The target is a type II toxin-antitoxin system RelE/ParE family toxin from Bacteroidota.

Target sequence: MKRYTVVVSQTAERELSKLPARTVERIINVLKSLEQNPRPVSCRKLKGYKNLWRFRIGDYRVIYSIDDIILLVDVREAGHRKDIYNKL

Starting antibody Fv (each chain numbered sequentially; H: marks heavy, L: light, and target residues have no prefix): VH: QVQLEQSGAEVKKPGSSVKVSCKASGPIFNLHSLSWVRQAPGQGLEWMGRIRYDDGKTNYAQKFQGRVTFTADKSTATSYMELRSLKSEDTAVYYCARGTGNISNDSMNVWGLGTTVTVSS VL: DIVMTQSPLSLPVIPGEPASISCRSSQSLLNSNGRNLLDWYLQKPGQSPQLLIYLALIRASGVPDRFSGSGSGTDFTLTISRVEAEDVGVYYCLQTLQGPPHTFGGGTKLEIK

Computed backbone of the complex, before any changes:
């Protein structure tokens, strides 16, 4: 059975530390689920970017990349929807 | 900031035990396992074992099996390493380190500053 | 236990020149998913170790692109394309194959000539 490795970048870790605790708990649950399915129905691929995906929890977004060859999900950014796309 | 805070230096007699603490900060500590690595003076790194925060499961290097116990308290985000029946050869710096999420290996991308344990008569 | 053998034990280099460090394992580090479970760490003088490369090939966050990993199975290489003064320290490989124990290599000390 394929099982992806999910890693959280230092940048994303720092950004998660600034978010409300309840939101972070919900984000963590989704991150755990990406191990089995990196493309859940609720995610979307970001147009105009090479291989970036996002899911959302309320007003917050989490941006990640998927490498299907080495089975790696790399969590790149996390933040409020108003701020997160400005840094891409 | 995400950091691992370790307890202070210890001086111990042979035959005694030492318990080193490692407190994680930051919101995602429970996605990671915690590893313990030691380094005797002038020597290389030696992997001791790991503990998973979510279920408390442990794996120890064979050399330490029976002498070491790892525990973790999720409510305080603190892990402990207890090494019993100390010998002078156990004099070392003891590091805690955590992995990155559910990475399939126990890669260690966040490290504590180390706790010096000196075993001398 | 899986034995990890590093070479050379000591590596004097001139700043600006490339360097390579070898790590060989006593058995294959490929897991059932076809990934090589091999890390590289640097311990700078007086500091805790820091992760450079994981899964044999992937740079950790914040690691300069002059560091690269290569190899598969039992033979692995860390390459520094242009050595800088801040790269001095001891380099360790670590195998993290499922079914611990994990084991470090003996280390390679990189020094400026």
């Amino acid at each position: 059975m394929k099982r992806y490795t999910v890693v959280v970048s230092q940048t994303a870790e720092r950004e998660l530390s600034k978010l409300p605790a309840r939101t972070v708990e919900r984000i963590i649950n989704v991150l755990k689920s990406l191990e089995q399915n990196p493309r859940p129905v609720s995610c979307r691929k970001l147009k105009g970017y090479k291989n970036l995906w996002r899911f959302r929890i309320g007003d917050y977004r989490v941006i990640y990349s998927i490498d299907d060859i080495i089975l790696l999900v790399d969590v790149r950014e996390a933040g409020h929807r108003k701020d997160i796309y400005n840094k891409l | 900031q995400v950091q691992l805070e370790q307890s202070g230096a210890e001086v111990k007699k042979p035959g005694s035990s030492v318990k080193v603490s490692c407190k994680a900060s930051g919101p995602i500590f429970n996605l990671h396992s915690l590893s313990w690595v030691r380094q005797a003076p002038g020597q290389g790194l030696e992997w001791m074992g790991r503990i998973r925060y979510d279920d408390g499961k442990t794996n120890y290097a064979q050399k330490f099996q029976g002498r070491v116990t790892f525990t973790a308290d999720k409510s305080t985000a603190t892990s402990y390493m207890e090494l019993r029946s100390l010998k002078s050869e156990d004099t070392a710096v003891y590091y805690c380190a955590r992995g990155t999420g559910n990475i399939s290996n126990d890669s260690m991308n966040v490290w504590g500053l180390g706790t010096t344990v000196t075993v001398s008569s | 236990d899986i034995v990890m053998t590093q070479s050379p034990l000591s590596l004097p280099v001139i700043p600006g020149e490339p360097a390579s460090i070898s790590c060989r394992s006593s058995q294959s580090l490929l897991n059932s998913n076809g990934r090589n479970l091999l890390d590289w760490y640097l311990q700078k003088p007086g500091q805790s170790p820091q992760l450079l490369i994981y899964l044999a090939l992937i740079r950790a966050s914040g690691v300069p692109d002059r560091f690269s990993g290569s190899g598969s199975g039992t033979d692995f290489t860390l390459t520094i394309s242009r050595v800088e003064a801040e790269d001095v320290g001891v380099y360790y490989c670590l195998q993290t194959l499922q079914g611990p124990p994990h084991t470090f290599g003996g280390g390679t000390k990189l020094e400026i000539k």

All structures and effects reported here come from a prediction model's assessment of the interface, not from measurement.

## Design 1

H:Leu31→Ile + L:Tyr54→His scored far below the starting design, the first incumbent. H:Leu31 had rested against Lys32, and L:Tyr54 against Val7. The model could not place the mutant reliably, so there were no new contacts to explain the drop.

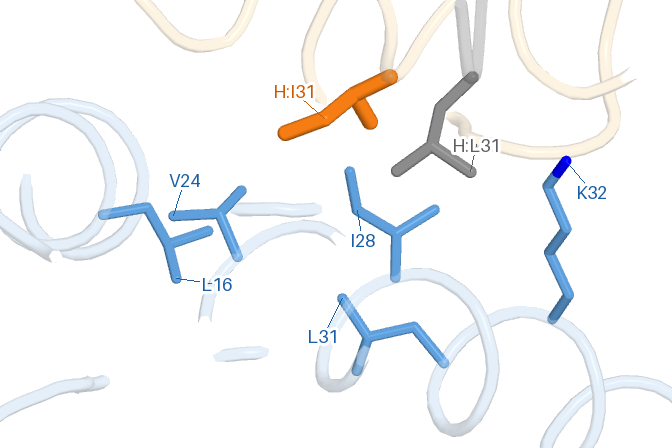
H:Leu31→Ile near target Ile28 and Lys32, with the old side chain gray, the new one orange and target residues blue. Here and below, any dashes link polar atoms that lie close in one sampled model; the discussion ignores those that don't recur across predictions.

## Design 2

H:Ser104→Tyr + L:Ser61→Arg was predicted to impair binding. H:Ser104 had had no stable partner, while L:Ser61 had touched Gln10. Both replacements added bulk, but the resulting pose was too uncertain to show whether crowding mattered.

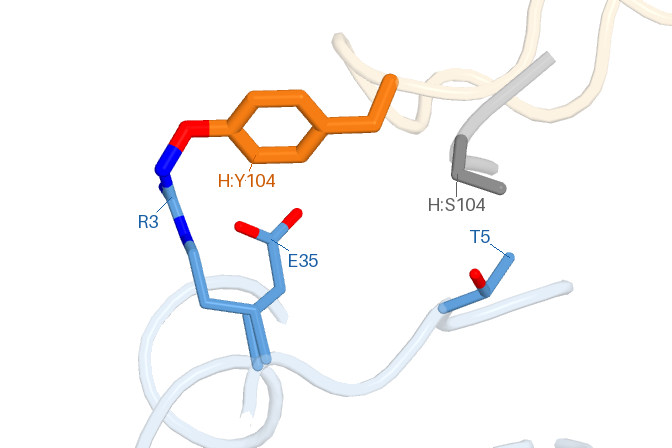
H:Ser104→Tyr with target Arg3, Thr5 and Glu35.

## Design 3

H:Gly101→Arg + H:Asn102→Leu scored level with the incumbent. H:Leu102 kept the main-chain hydrogen bond to Val6 and traded asparagine's hydrogen bond with Glu35 for hydrophobic packing on Val6, Val8 and target Leu31. H:Arg101 lay against Thr5, where glycine had only grazed Val6, and H:Ile103 reached Glu35. Gains and costs may have cancelled, and neither mutation was kept.

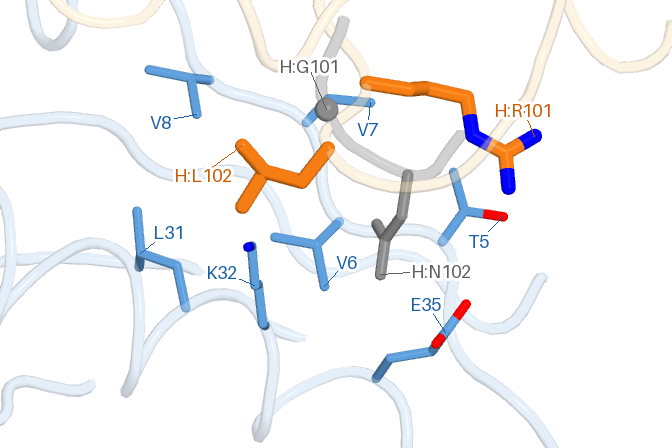
H:Gly101→Arg and H:Asn102→Leu with target Thr5, Val6, Val8, Leu31 and Glu35.

## Design 4

With H:Asn102→Leu + L:Arg35→Gln, the modelled interaction got much stronger, and this design became the incumbent. Leucine again left Glu35 and packed on Val6 and target Leu31, keeping the main-chain bond. L:Gln35 preserved arginine's hydrogen bonds to Thr5 and the backbone of Ile70 and Leu71, so those needed no positive charge. A nonpolar side chain plausibly suited the patch around Val6, but given design 3, leucine's partner mutation evidently mattered too.

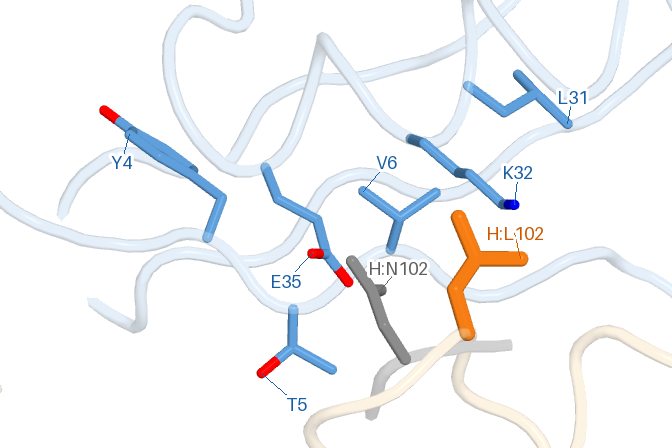
H:Asn102→Leu with target Val6, Leu31 and Glu35.

## Design 5

L:Leu55→Arg + L:Ser61→Gly was predicted to bind far more weakly. Leucine had only brushed Leu72, whereas arginine hydrogen-bonded to Thr5 and the Ile70 backbone. Meanwhile L:Gln35 lost its bond to Thr5, H:Asn105 left Thr5, and H:Leu102 stopped packing on Val6. Arginine may have competed for a site that was already well served. L:61 made no steady contact before or after.

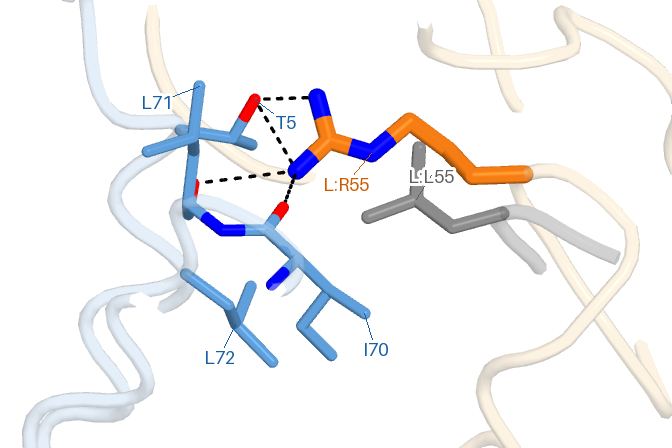
L:Leu55→Arg with target Thr5, Ile70 and Leu72.

## Design 6

H:Pro27→Ile + L:Leu57→Ile left predicted binding essentially unchanged, and the incumbent stayed. Proline had packed on the helical residues Leu16 and Ser17; isoleucine only grazed Glu13. L:Ile57 just reached Ile70, and L:Leu55 gained contact with Thr5, while H:Ile28 left Val8 and H:Asn105 left Thr5. Proline's packing therefore looked dispensable here.

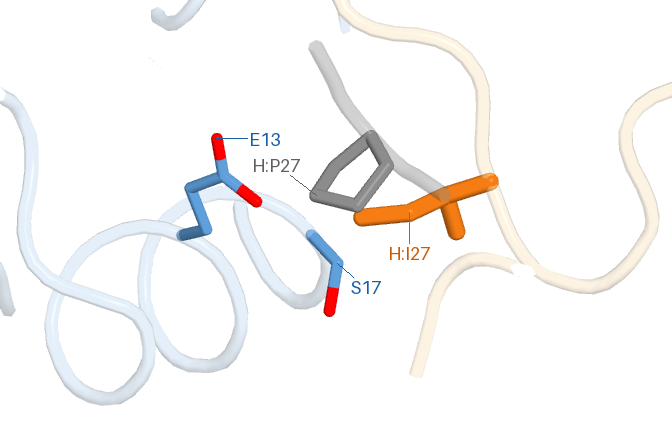
H:Pro27→Ile with target Glu13 and Ser17, the old binder laid onto the new pose.

## Design 7

H:Pro27→His + L:Leu57→Val scored about the same as the incumbent and was not kept. Neither new side chain held a steady contact. H:Ile28 moved from Val8 to Val24, and H:Asp54 formed a salt bridge with Lys32, which may have offset the loss of proline's packing.

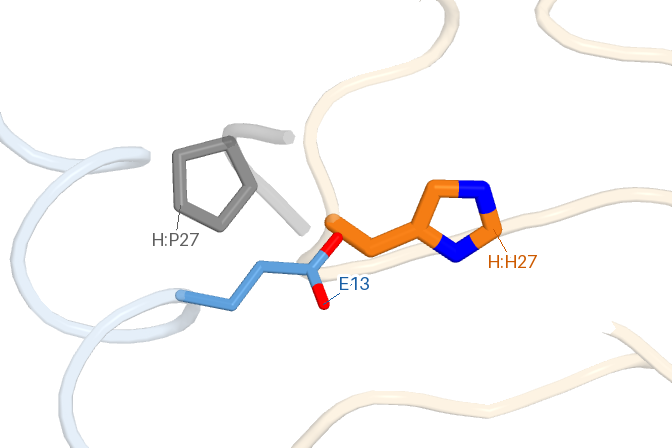
H:Pro27→His with target Glu13, the old binder laid onto the new pose.

## Design 8

H:Pro27→Tyr + L:Asn33→Phe was less likely to bind, by the model. Tyrosine kept only the Ser17 contact. Phenylalanine packed on Met1 and Arg3, giving up asparagine's contact with Leu71 and its hydrogen bond to the Arg3 backbone. The pose shifted, perhaps to accommodate the rings. New hydrogen bonds from H:Thr100 and H:Gly101 apparently did not compensate for H:Ile28 leaving Val8 and Glu13, and H:Val2 leaving Glu13.

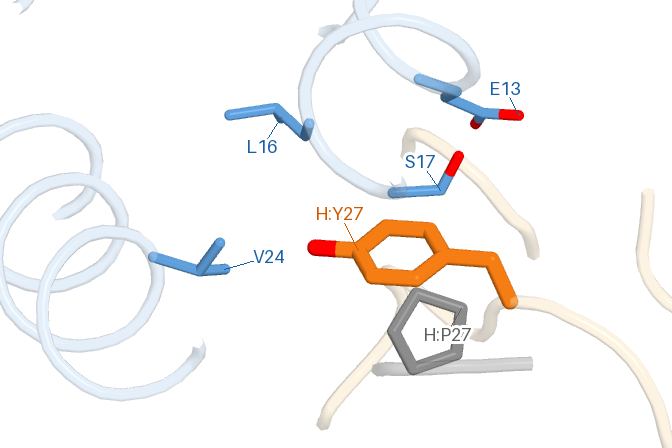
H:Pro27→Tyr with target Leu16 and Ser17, the old binder laid onto the new pose.

## Design 9

H:Thr100→Leu + H:Ser104→Arg was predicted to bind more tightly and became the incumbent. Both old residues had barely reached the target. Leucine now packed on Val7, a natural hydrophobic match, while arginine lay along Arg3 and formed a salt bridge with Glu35. H:Leu102 also gained Val8. These additions probably outweighed the like charges at Arg3, though the two mutations' shares could not be separated.

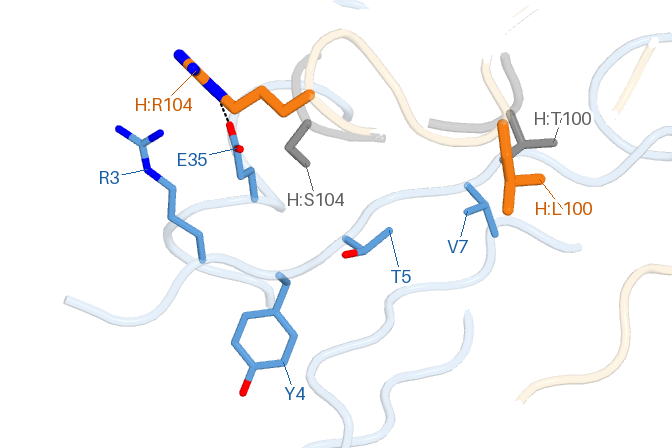
H:Thr100→Leu and H:Ser104→Arg with target Arg3, Val7 and Glu35.

## Design 10

H:Leu100→Val + L:His102→Leu scored below the incumbent. Valine still packed on Val7, and L:102 had no steady contact in either form. H:Arg104 lost its salt bridge, while L:Ile58 gained Leu72. The shorter valine may have covered Val7 less well, but the contacts did not settle the cause.

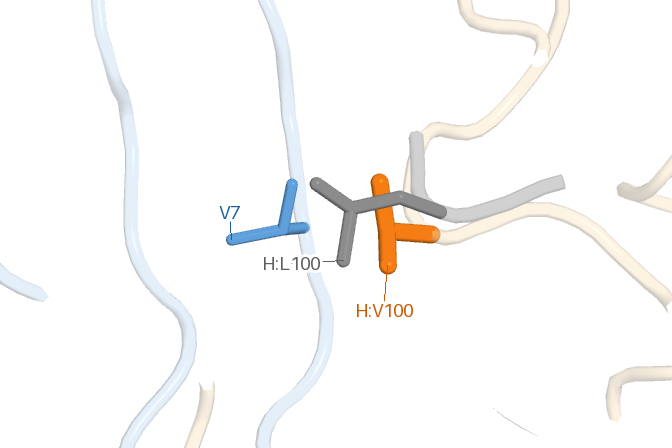
H:Leu100→Val with target Val7.

## Design 11

The modelled interaction got weaker with H:Gly26→Lys + H:Pro27→Asp. Glycine had grazed Glu13 and proline had packed on Leu16 and Ser17, but neither replacement found a partner. H:Ile28 also lost Val8 and Glu13. Since proline had been replaced before without penalty, the added charges or the loss of glycine's backbone freedom were plausible causes.

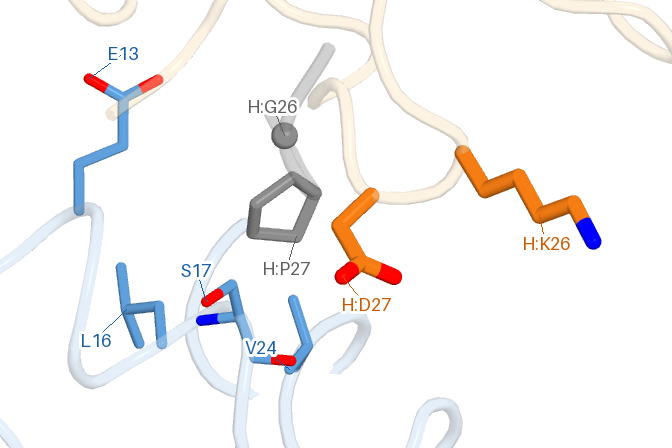
H:Gly26→Lys and H:Pro27→Asp with target Glu13, Leu16 and Ser17.

## Design 12

H:Leu100→Arg + H:Arg104→Leu was predicted to impair binding severely. H:Arg100 still touched Val7, but brought a charge to a nonpolar contact. H:Leu104 packed on Arg3 and Glu35 without being able to form a salt bridge. H:Leu102 lost Val8, and H:Asn105 lost Thr5. Exchanging the two residues left the loop's composition intact, suggesting that the placement of charge mattered.

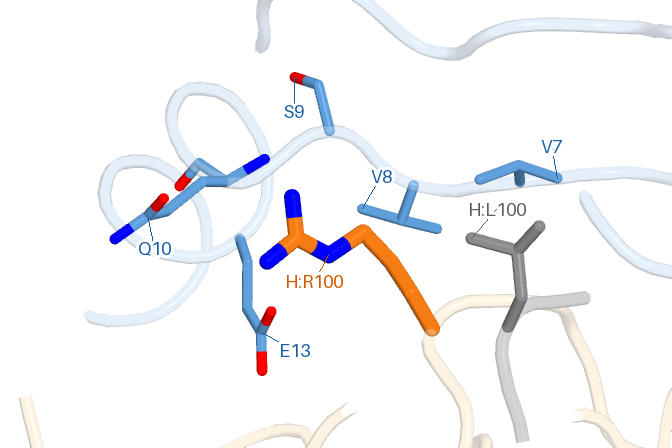
H:Leu100→Arg with target Val7, Gln10 and Glu13.

## Design 13

H:Gly26→Arg + L:Tyr54→Asp scored far below the incumbent. Where glycine had grazed Glu13, arginine lay against the like-charged Arg14. Aspartate lost tyrosine's light contacts with Val7 and Leu72. H:Phe29 took over Leu16 and Ser17 from H:Pro27, indicating a rearranged loop. Either charge repulsion or the removal of a ring beside nonpolar residues could have contributed.

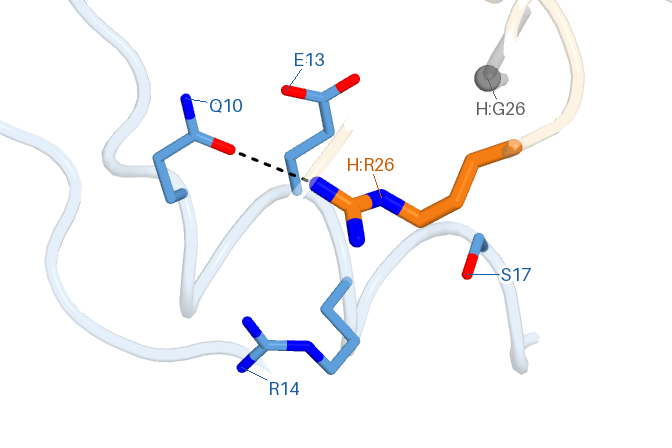
H:Gly26→Arg with target Glu13 and Arg14.

## Design 14

H:Leu100→Lys + H:Asn105→Gly was much less likely to bind, by the model. Lysine kept the Val7 contact, but glycine lost asparagine's packing on Thr5. As in design 12, a positive charge beside Val7 was a plausible cost, and glycine may also have loosened the loop.

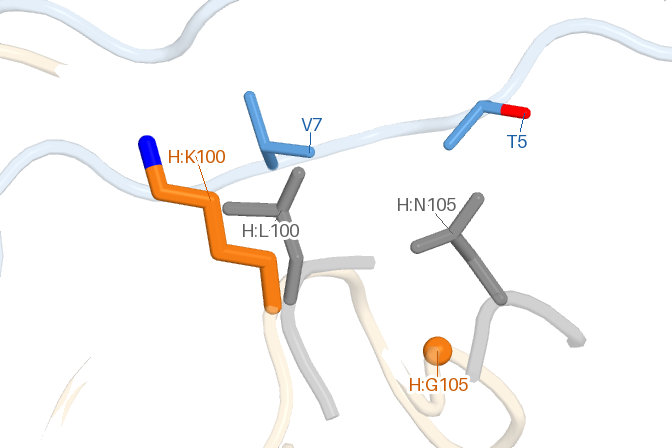
H:Leu100→Lys and H:Asn105→Gly with target Thr5 and Val7.

## Design 15

H:Arg104→Phe + L:Tyr54→Lys was predicted to bind far more weakly. It removed the arginine that had paired with Glu35 and the tyrosine bordering Val7 and Leu72. No dependable pose emerged, so the new contacts were unknown, as with the earlier aromatic residue at H:104.

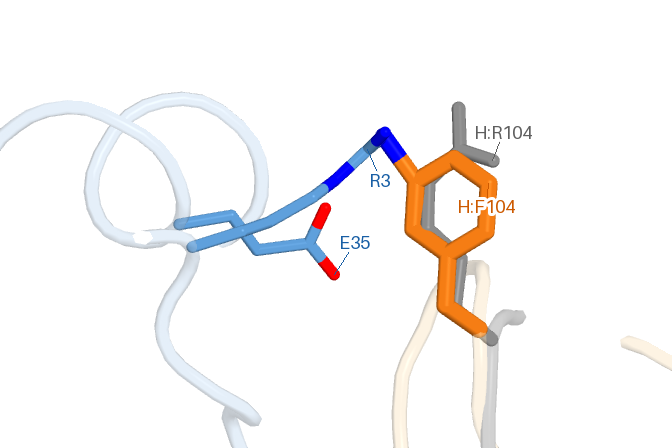
H:Arg104→Phe with target Arg3 and Glu35.

## Design 16

H:Asp54→Glu + L:Asn33→Asp was predicted to improve binding and became the incumbent. Glutamate, one carbon longer, formed a salt bridge with Lys32 that the incumbent's aspartate had lacked. L:Asp33 kept the packing on Lys2 and Leu71 but lost the hydrogen bond to the Arg3 backbone; its charge may have suited this basic segment. L:Ile58 regained Leu72. H:Arg104 lost its bridge to Glu35, so that pairing was not essential.

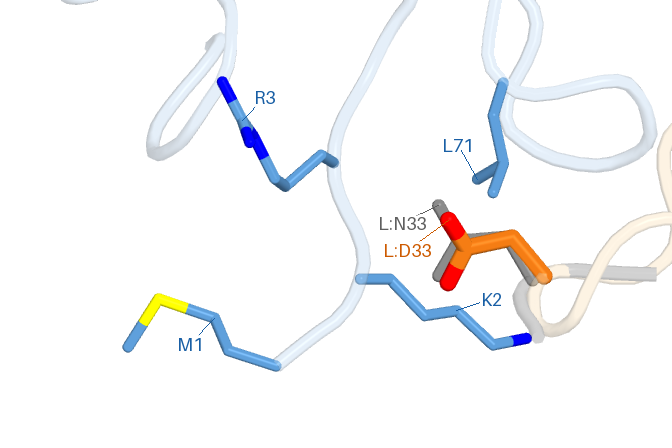
L:Asn33→Asp with target Lys2, Arg3 and Leu71.

## The final design

Design 16 was the best overall and scored far above the start, with a confidently predicted interface. It carried H:Asp54→Glu + H:Thr100→Leu + H:Asn102→Leu + H:Ser104→Arg + L:Asn33→Asp + L:Arg35→Gln.

Final sequence: VH: QVQLEQSGAEVKKPGSSVKVSCKASGPIFNLHSLSWVRQAPGQGLEWMGRIRYEDGKTNYAQKFQGRVTFTADKSTATSYMELRSLKSEDTAVYYCARGLGLIRNDSMNVWGLGTTVTVSS VL: DIVMTQSPLSLPVIPGEPASISCRSSQSLLNSDGQNLLDWYLQKPGQSPQLLIYLALIRASGVPDRFSGSGSGTDFTLTISRVEAEDVGVYYCLQTLQGPPHTFGGGTKLEIK

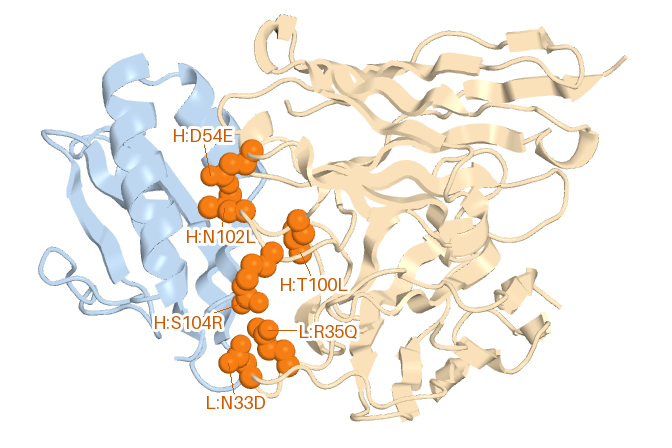
The whole final complex, with the target pale blue, the binder pale orange and side chains that differ from the start as orange spheres.

## What the target wants

The predictions favored a heavy-chain CDR3 lying along the Thr5 to Val8 strand, with a main-chain hydrogen bond to Val6. They favored leucine at H:100 against Val7, and at H:102 against Val6, Val8 and target Leu31. Further nonpolar packing came from H:Ile28 on Val8 and target Ile28, and from L:Ile58 on Ile70 and Leu72.

Around this core, they favored polar side chains with matching partners: neutral glutamine at L:35 for Thr5 and the Ile70 and Leu71 backbone, H:Asn105 against Thr5, H:Arg98 for Glu13, H:Glu54 for Lys32, and L:Asp33 near Lys2. Arginine was the preferred residue tried at H:104, where it finally hydrogen-bonded to the Arg3 backbone.

The predictions disfavored positive charge at H:26, H:100 or L:55, aromatic rings or leucine at H:104, and replacing L:Tyr54, whereas H:27 and L:57 tolerated some change. Because mutations always came in pairs, each preference for a single position remained an inference.